A glutamate, lodged on a strand among largely greasy neighbors, is the most distinctive residue of this binding site. It belongs to a nuclear transport factor 2 family protein from an unclassified Novosphingobium, and facing it is a helical minibinder of 70 residues.

The target: MSDAGALQELIDKAAVSDVVYSYATAVDTRDWNLFRSLFIDPLLLDFSTFHPSLKREISVYELLDITRKLSAFDSTQHLMGNHRHTIDGDRATCISYLHAGHFMTRDGKQYAAFLCGYYTYELQRRPDGWKIDSYGLNVTAEYGDLQVMEWAGLR

The starting binder: MSRADRSPELDEAGRSLFESILRDARELAELRRASDGSPASRAEIRRRALRLRWLIFALRAFGYEDFLDQ

Predicted structure:
């Protein structure tokens, strides 16, 4: 691999990670314009690890409707890390580990529930940057005040 | 997406997910009833319960919650 090719690969990996970080920022700050800008429309939502029927093409607007349900929490924090990439020309993959906090205050008391897992992303290079055309979530654990999920209507 | 907007393929996917939820719920209930209270039995119950909760969440999030009214 040439030095120019190696540098380009590092640049691409960093740019792919920035898209994944922007996903977390968009959700946690409720920036739905930023959220929409990260995706190819339509995209493949792939939660088939949980059930075969949870792999299907969806519109970005349908994905937005699903994701906006997180606004029922007072706040959320998606920490995205331990990235593993592949770059192959105009295609990329990224595995991003996730620790997500979900927070709610009720009767003056703070509650927090946490979700552990990882996302798998597939991306394509576009003139305005890398865009997500497929992703899925694998949940490995949750802990904390899990009743907040019921209060938010997500369970 | 409402039930009226779902294609036959999406409707079949929702039904398949709902049937898996019903089967998993029945199996979990049986596992709880037959439990000897061992750490292994309790761990298996927790794993099954977690999976079931995520399937129910997915059913609702993907717009298939109308199946829960059956």
């Amino acid at each position: 691999m040439s030095d120019a090719g190696a540098l380009q690969e590092l640049i691409d990996k960093a740019a792919v990670s920035d898209v994944v970080y922007s996903y977390a920022t968009a959700v946690d700050t409720r920036d739905w314009n930023l959220f929409r800008s990260l995706f190819i429309d339509p995209l493949l939502l792939d939660f088939s690890t949980f059930h075969p029927s949870l792999k299907r093409e969806i519109s970005v607007y349908e994905l937005l409707d699903i994701t906006r349900k997180l606004s029922a929490f007072d706040s959320t924090q998606h920490l995205m890390g331990n990235h593993r990439h592949t770059i192959d020309g105009d295609r990329a993959t990224c595995i991003s580990y996730l620790h997500a906090g979900h927070f709610m205050t009720r009767d003056g008391k703070q509650y927090a529930a946490f979700l552990c897992g990882y996302y798998t992303y597939e991306l394509q290079r576009r003139p305005d940057g890398w865009k997500i055309d497929s992703y899925g979530l694998n949940v490995t654990a949750e802990y904390g005040d899990l009743q907040v999920m019921e209060w938010a209507g997500l369970r | 997406m409402s039930r009226a907007d779902r294609s036959p393929e999406l409707d079949e996917a929702g039904r398949s997910l709902f049937e898996s939820i019903l089967r998993d719920a029945r199996e979990l209930a049986e596992l709880r009833r037959a439990s000897d209270g061992s750490p292994a039995s309790r761990a298996e119950i927790r794993r099954r319960a977690l999976r079931l909760r995520w399937l129910i969440f997915a059913l609702r999030a993907f717009g298939y919650e109308d199946f829960l009214d059956q």

All structures and binding outcomes here come from computation, not experiment.

That glutamate is the target's E142. At the start, the binder's second helix supplies most of the interface, with L50, R53 and W54 meeting E142, and F62 resting on the target's L45, L54 and R56. The first helix leans on a target loop carrying H51 and S53. Each variant makes one or more replacements in the template, meaning the best design so far, and is compared with it.

The R60W variant is thought to leave the binder far better able to bind the target. R60, on the second helix, offers only a hydrogen bond to the target's K69 that involves backbone. Tryptophan keeps that bond, lies against K69, A72 and G153, and adds a hydrogen bond to the G153 backbone. A broad ring probably suits these small residues better than a positive charge beside a lysine. The pose also shifts: binder L50 reaches target Y143 and L146, while binder R53 gives up its salt bridge to E142 and moves away from the like-charged R155. This variant becomes the template.

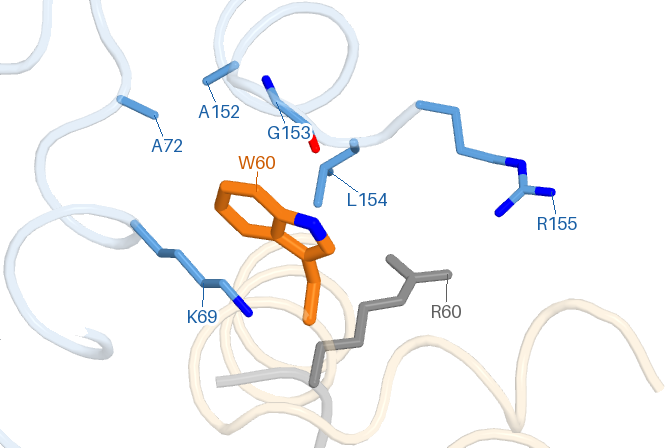
R60W near target K69, A72 and G153, with the old side chain gray, the new one orange and target residues blue. Throughout, dashed lines are the polar contacts of just the one model drawn; the description keeps to bonds found in a majority of the models.

Predicted affinity after A61Y is reduced. The binder's A61 nestles against target K69 and L70. Tyrosine reaches I66, T67 and L70 instead, but the binder's W54 loses target H102, and its R53 loses M149. The large ring may lever the helix out of its seat, and alanine stays.

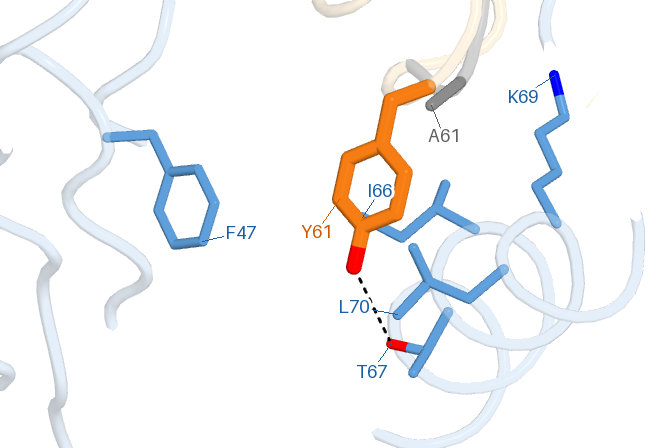
A61Y with target I66, T67, K69 and L70.

Carrying L17F+R51E+F62Y, the binder is predicted to be severely impaired in binding. In the template, L17 rests on target H51 and L54, R51 forms a salt bridge with E142, and F62 fills a hydrophobic patch made of L45, F47, L54 and I66. The variant has no reliable pose. A glutamate facing E142 could be repelled, and the other replacements could crowd their sites, but the three effects cannot be separated.

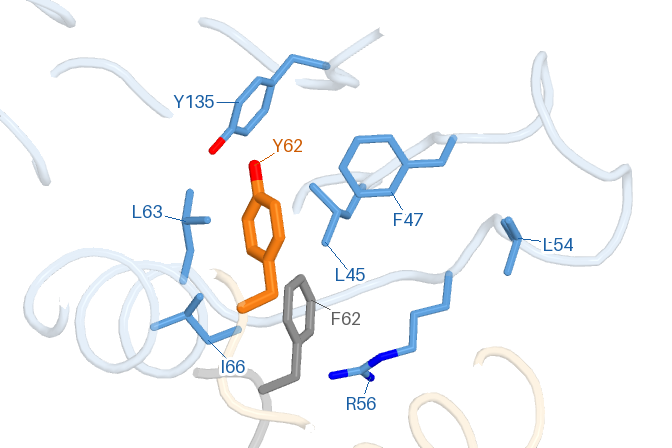
F62Y with target L45, F47, L54 and I66.

E65V, on the third helix, is expected to weaken affinity greatly. The glutamate only grazes target K69, and the valine makes no lasting contact. The contacts do not explain so large a drop, though a lost attraction to the lysine or valine's poor fit in helices might contribute.

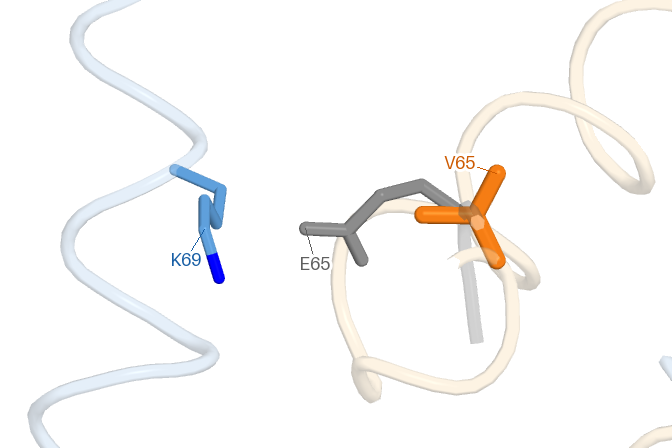
E65V with target K69.

Per the model, binding after D69E moves neither up nor down to any real degree. Neither acid holds a contact with the target from this third-helix position, and the charge is preserved. The template keeps its aspartate.

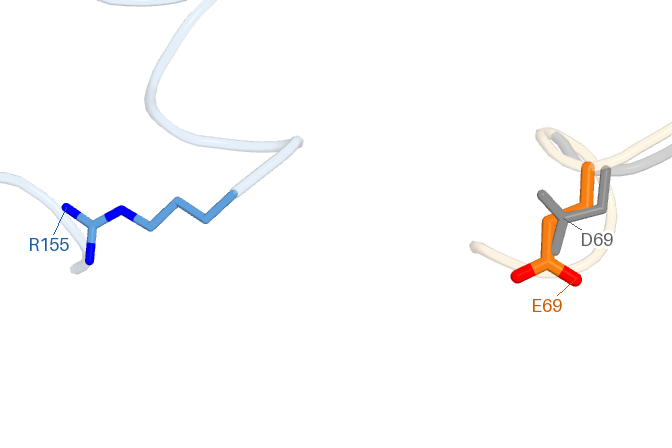
D69E with target R155.

The R51F+D69H variant is thought to be much less able to bind. Phenylalanine gives up the salt bridge with target E142 and merely brushes T49, F50 and E142, while the binder's L50 loses its hold on E142 and Y143. Binder position 69 stays away from the target. The missing charge pair is the likelier cause, although the histidine cannot be cleared.

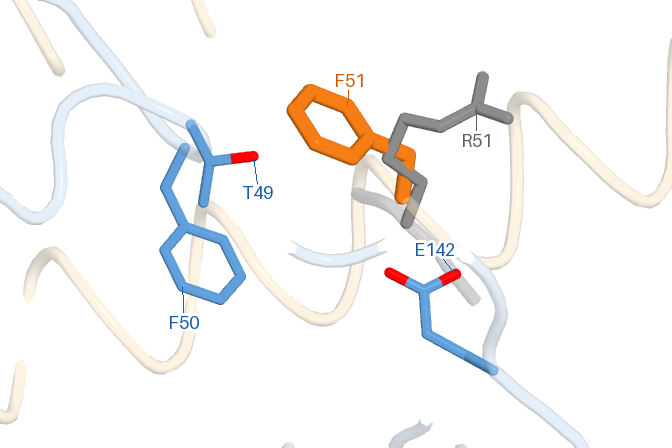
R51F with target T49, F50 and E142.

Computed affinity after S20Q+W54K is sharply reduced. The template's S20 hydrogen bonds to target H51, and its W54 sits among H102, L115, E142 and M149. With both replaced, the model cannot place the binder with confidence. Lysine might seem a natural partner for E142, but a thin, charged chain is probably a poor substitute for a ring that covers so much surface.

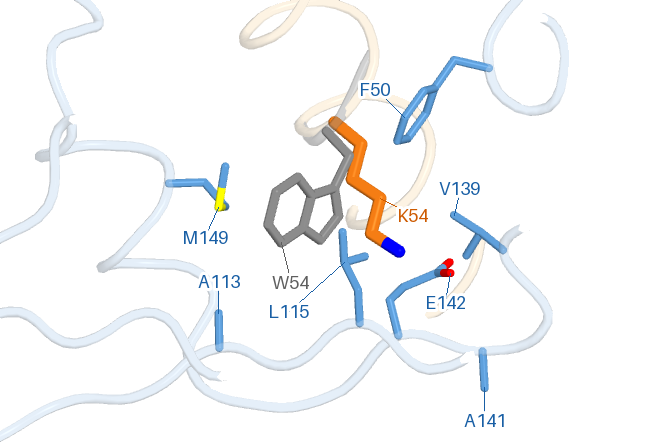
W54K laid onto the template's pose, with target L115, E142 and M149.

With S20D+D24R, the binder is predicted to be improved in binding. On the first helix, D20 lies against target H51 where serine made a hydrogen bond, and position 24 has no lasting target contact as either residue. These contacts say little about the gain. The new acid and base are one turn apart and could steady the helix by pairing, but neither is tested alone. Both join the template.

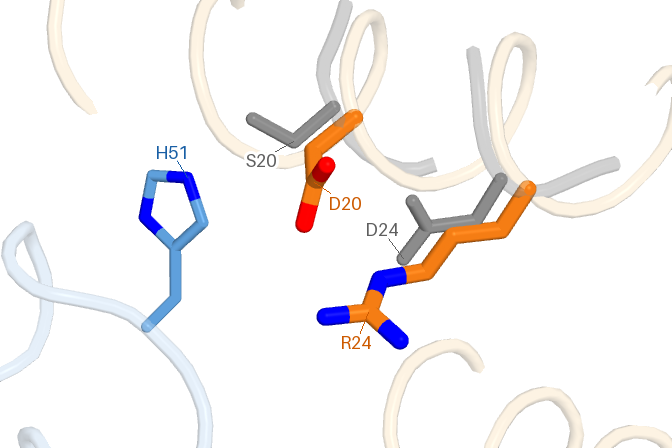
S20D and D24R with target H51.

F57H+F62L is expected to cost a great deal of affinity. The binder's F57 covers target K69, L70, F73 and M149, while F62 occupies the patch around L45 and F47. No trustworthy pose remains after the replacements. Histidine is more polar and leucine smaller than phenylalanine, so both hydrophobic contacts may suffer at once.

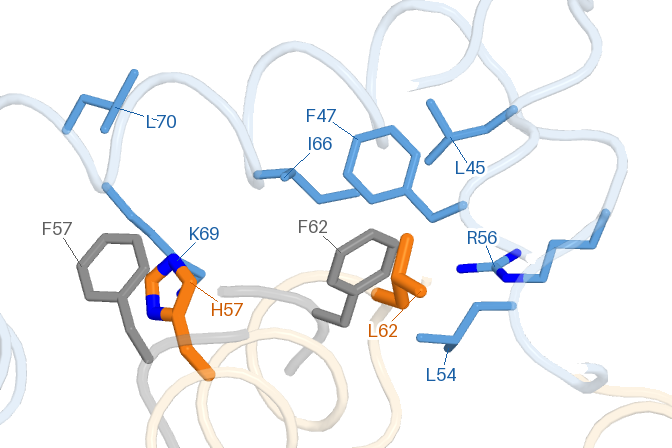
F62L and F57H with target L45, F47, I66, K69 and L70.

In the model, binding after W54F+F62N moves steeply downward. The smaller ring at binder position 54 leaves target F73, H102, L115 and M149 for F50, V139 and T140, keeping only E142. Asparagine at 62 retains target F47 and L54 and gains a hydrogen bond to R56, but lets go of L45 and I66. The binder settles into a different pose, where new polar contacts apparently fail to repay the lost packing.

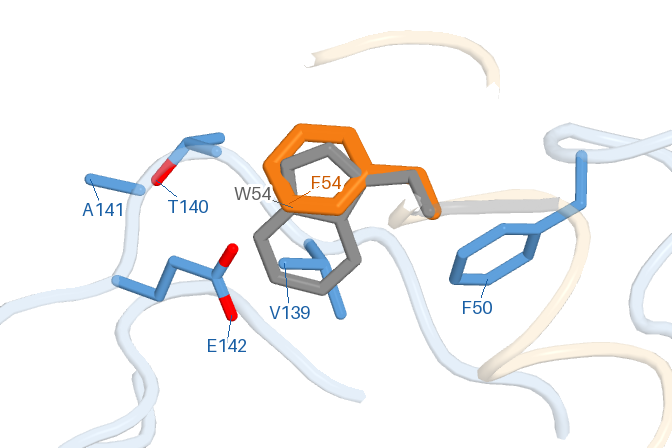
W54F with target F50, V139, T140 and E142, the old binder laid onto the new pose.

The F62K variant is thought to leave the binder far less able to bind. The ring that sat on target L45, F47, L54 and I66 becomes a flexible, charged chain, and no dependable pose emerges. This lone replacement shows that position 62 matters in its own right, probably because that greasy patch has little to offer a buried charge.

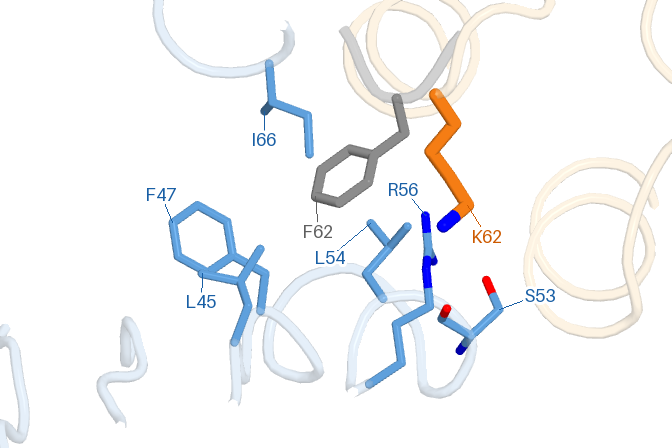
F62K laid onto the template's pose, with target L45, F47, L54 and I66.

Predicted affinity after W54T is greatly reduced. Tryptophan spans target F73, H102, L115, E142 and M149, whereas threonine reaches only F50. The neighboring binder R53 also loses M149. With nothing else replaced, the simplest reading is that a short side chain leaves this wide pocket empty.

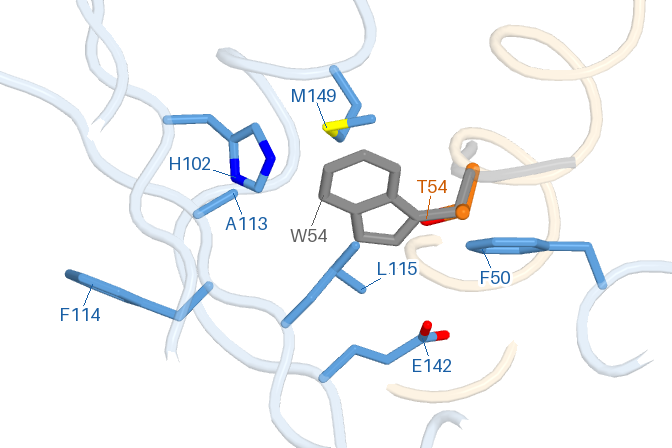
W54T with target F50, H102, L115, E142 and M149.

Carrying L50M+F57P+A61L, the binder is modelled as badly impaired in binding. The pose shifts, taking binder position 50 from target Y143 and L146 to V139 and T140, and position 61 from K69 to F47, I66 and R56. Proline holds none of F57's contacts. It also cannot donate the backbone hydrogen bond a helix needs, which makes it the leading suspect, though it is not isolated here.

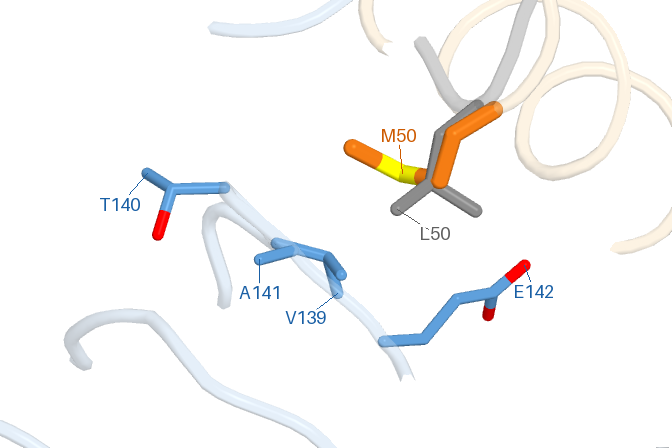
L50M with target V139, T140 and E142, the old binder laid onto the new pose.

A13L is expected to leave affinity essentially as it is. On the first helix, alanine just skims target S53 and leucine presses against it, while the binder's F62 loses target F47. Extra bulk against a small polar loop residue seems to buy little, and the template keeps alanine.

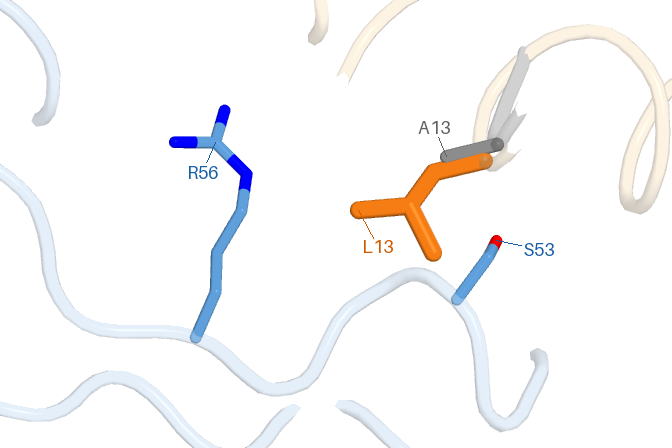
A13L with target S53 and R56.

Computed binding after L17R+W54L+A61D moves far downward. The template uses L17 against target H51 and L54, W54 in its broad pocket, and A61 against K69. The variant cannot be placed reliably. It shrinks the tryptophan and puts charges at two close-fitting positions, any of which could be to blame.

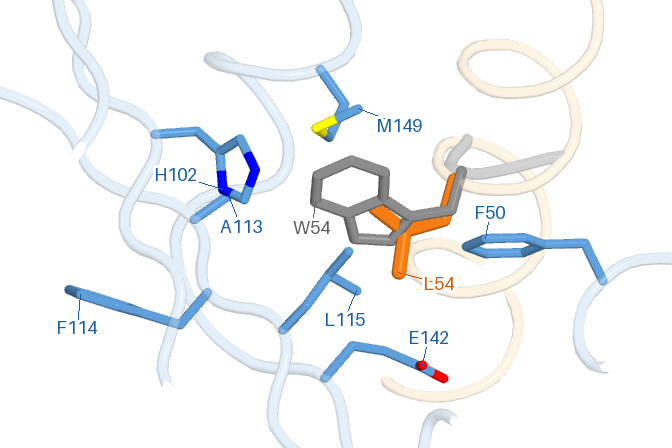
W54L laid onto the template's pose, with target H102, L115, E142 and M149.

The L50M+F57M+A58M variant is thought to make the binder better able to bind. All three sit on the second helix. M50 keeps leucine's contacts with target E142, Y143 and L146 and adds G144. M57 retains L70, F73 and M149, trading K69 for A152. Where A58 hardly reached target L54, M58 packs against F50, L54 and L70. The binder's R46 also gains a hydrogen bond to the G144 backbone.

Flexible, nonpolar methionines plausibly mold to this uneven surface. Position 58 shows the clearest gain in packing, but the credit belongs to the set, especially as L50M also appeared in a much poorer variant. All three enter the template.

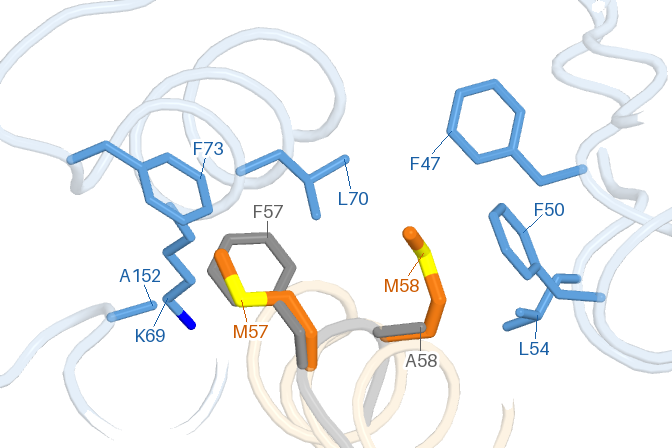
F57M and A58M with target F50, L54, L70, F73 and A152.

Affinity after L17E is predicted to be much reduced. Leucine touches both H51 and L54 of the target. Glutamate keeps H51 and forms a hydrogen bond to S53, but loses L54, and the binder's R46 loses its bond to G144. The new hydrogen bond seems poor compensation for putting a charge where two leucines met.

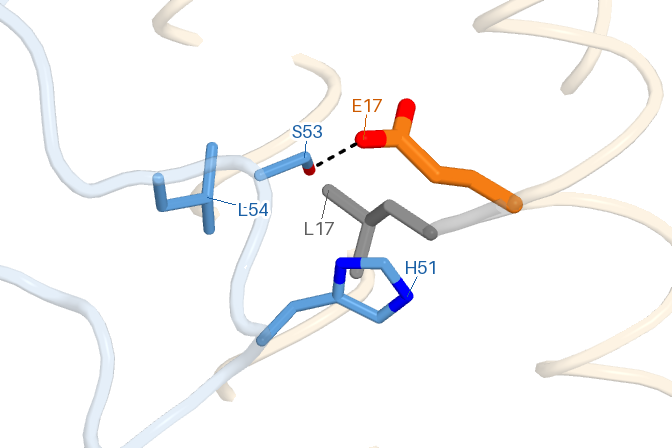
L17E with target H51, S53 and L54.

With A61M+Y64W, the binder is expected to be impaired in binding. Methionine adds target I66 and a hydrogen bond to K69 while keeping alanine's contacts. On the third helix, tryptophan lies against target L54, where tyrosine only brushed R56. Yet the binder's L17 loses that same L54, and both M57 and M58 lose L70. The added bulk appears to displace existing packing, although the two replacements cannot be judged separately.

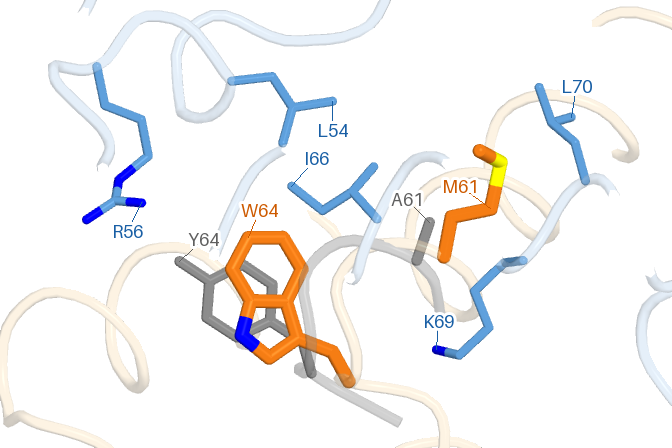
A61M and Y64W with target L54, R56, I66, K69 and L70.

The best design overall carries S20D+D24R+L50M+F57M+A58M+R60W. It has a confidently modelled interface and is predicted to bind far better than the starting binder.

Its sequence: MSRADRSPELDEAGRSLFEDILRRARELAELRRASDGSPASRAEIRRRAMRLRWLIMMLWAFGYEDFLDQ

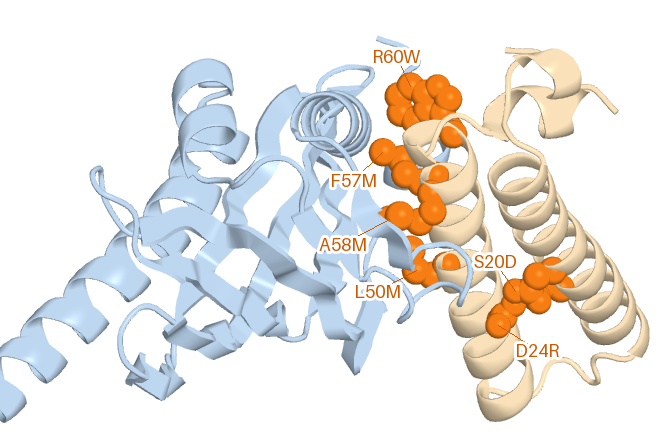
The final complex, with the target pale blue, the binder pale orange and the side chains that differ from the start as orange spheres.

For this target, the predictions favor a helix with large, mostly nonpolar side chains at a few well-defined spots. Binder position 54 wants tryptophan against target H102, L115, E142 and M149, and position 62 wants phenylalanine on L45, F47, L54 and I66. Tryptophan at 60, lying over target K69, A72 and G153, gives the clearest single gain. Methionines at binder positions 50, 57 and 58 are favored as a group, and leucine at 17 supports the interface from the first helix.

Among the charged residues, the predictions favor keeping the binder's R51 opposite target E142, pairing D20 with R24, and retaining glutamate over valine at 65. Binder position 61 does best as alanine, since every variant with something larger there fares worse. The things to avoid are charges at 17 or 62, a smaller side chain at 54 and, probably, proline within the binding helix. Extra contacts made at the expense of the central packing are not expected to improve binding.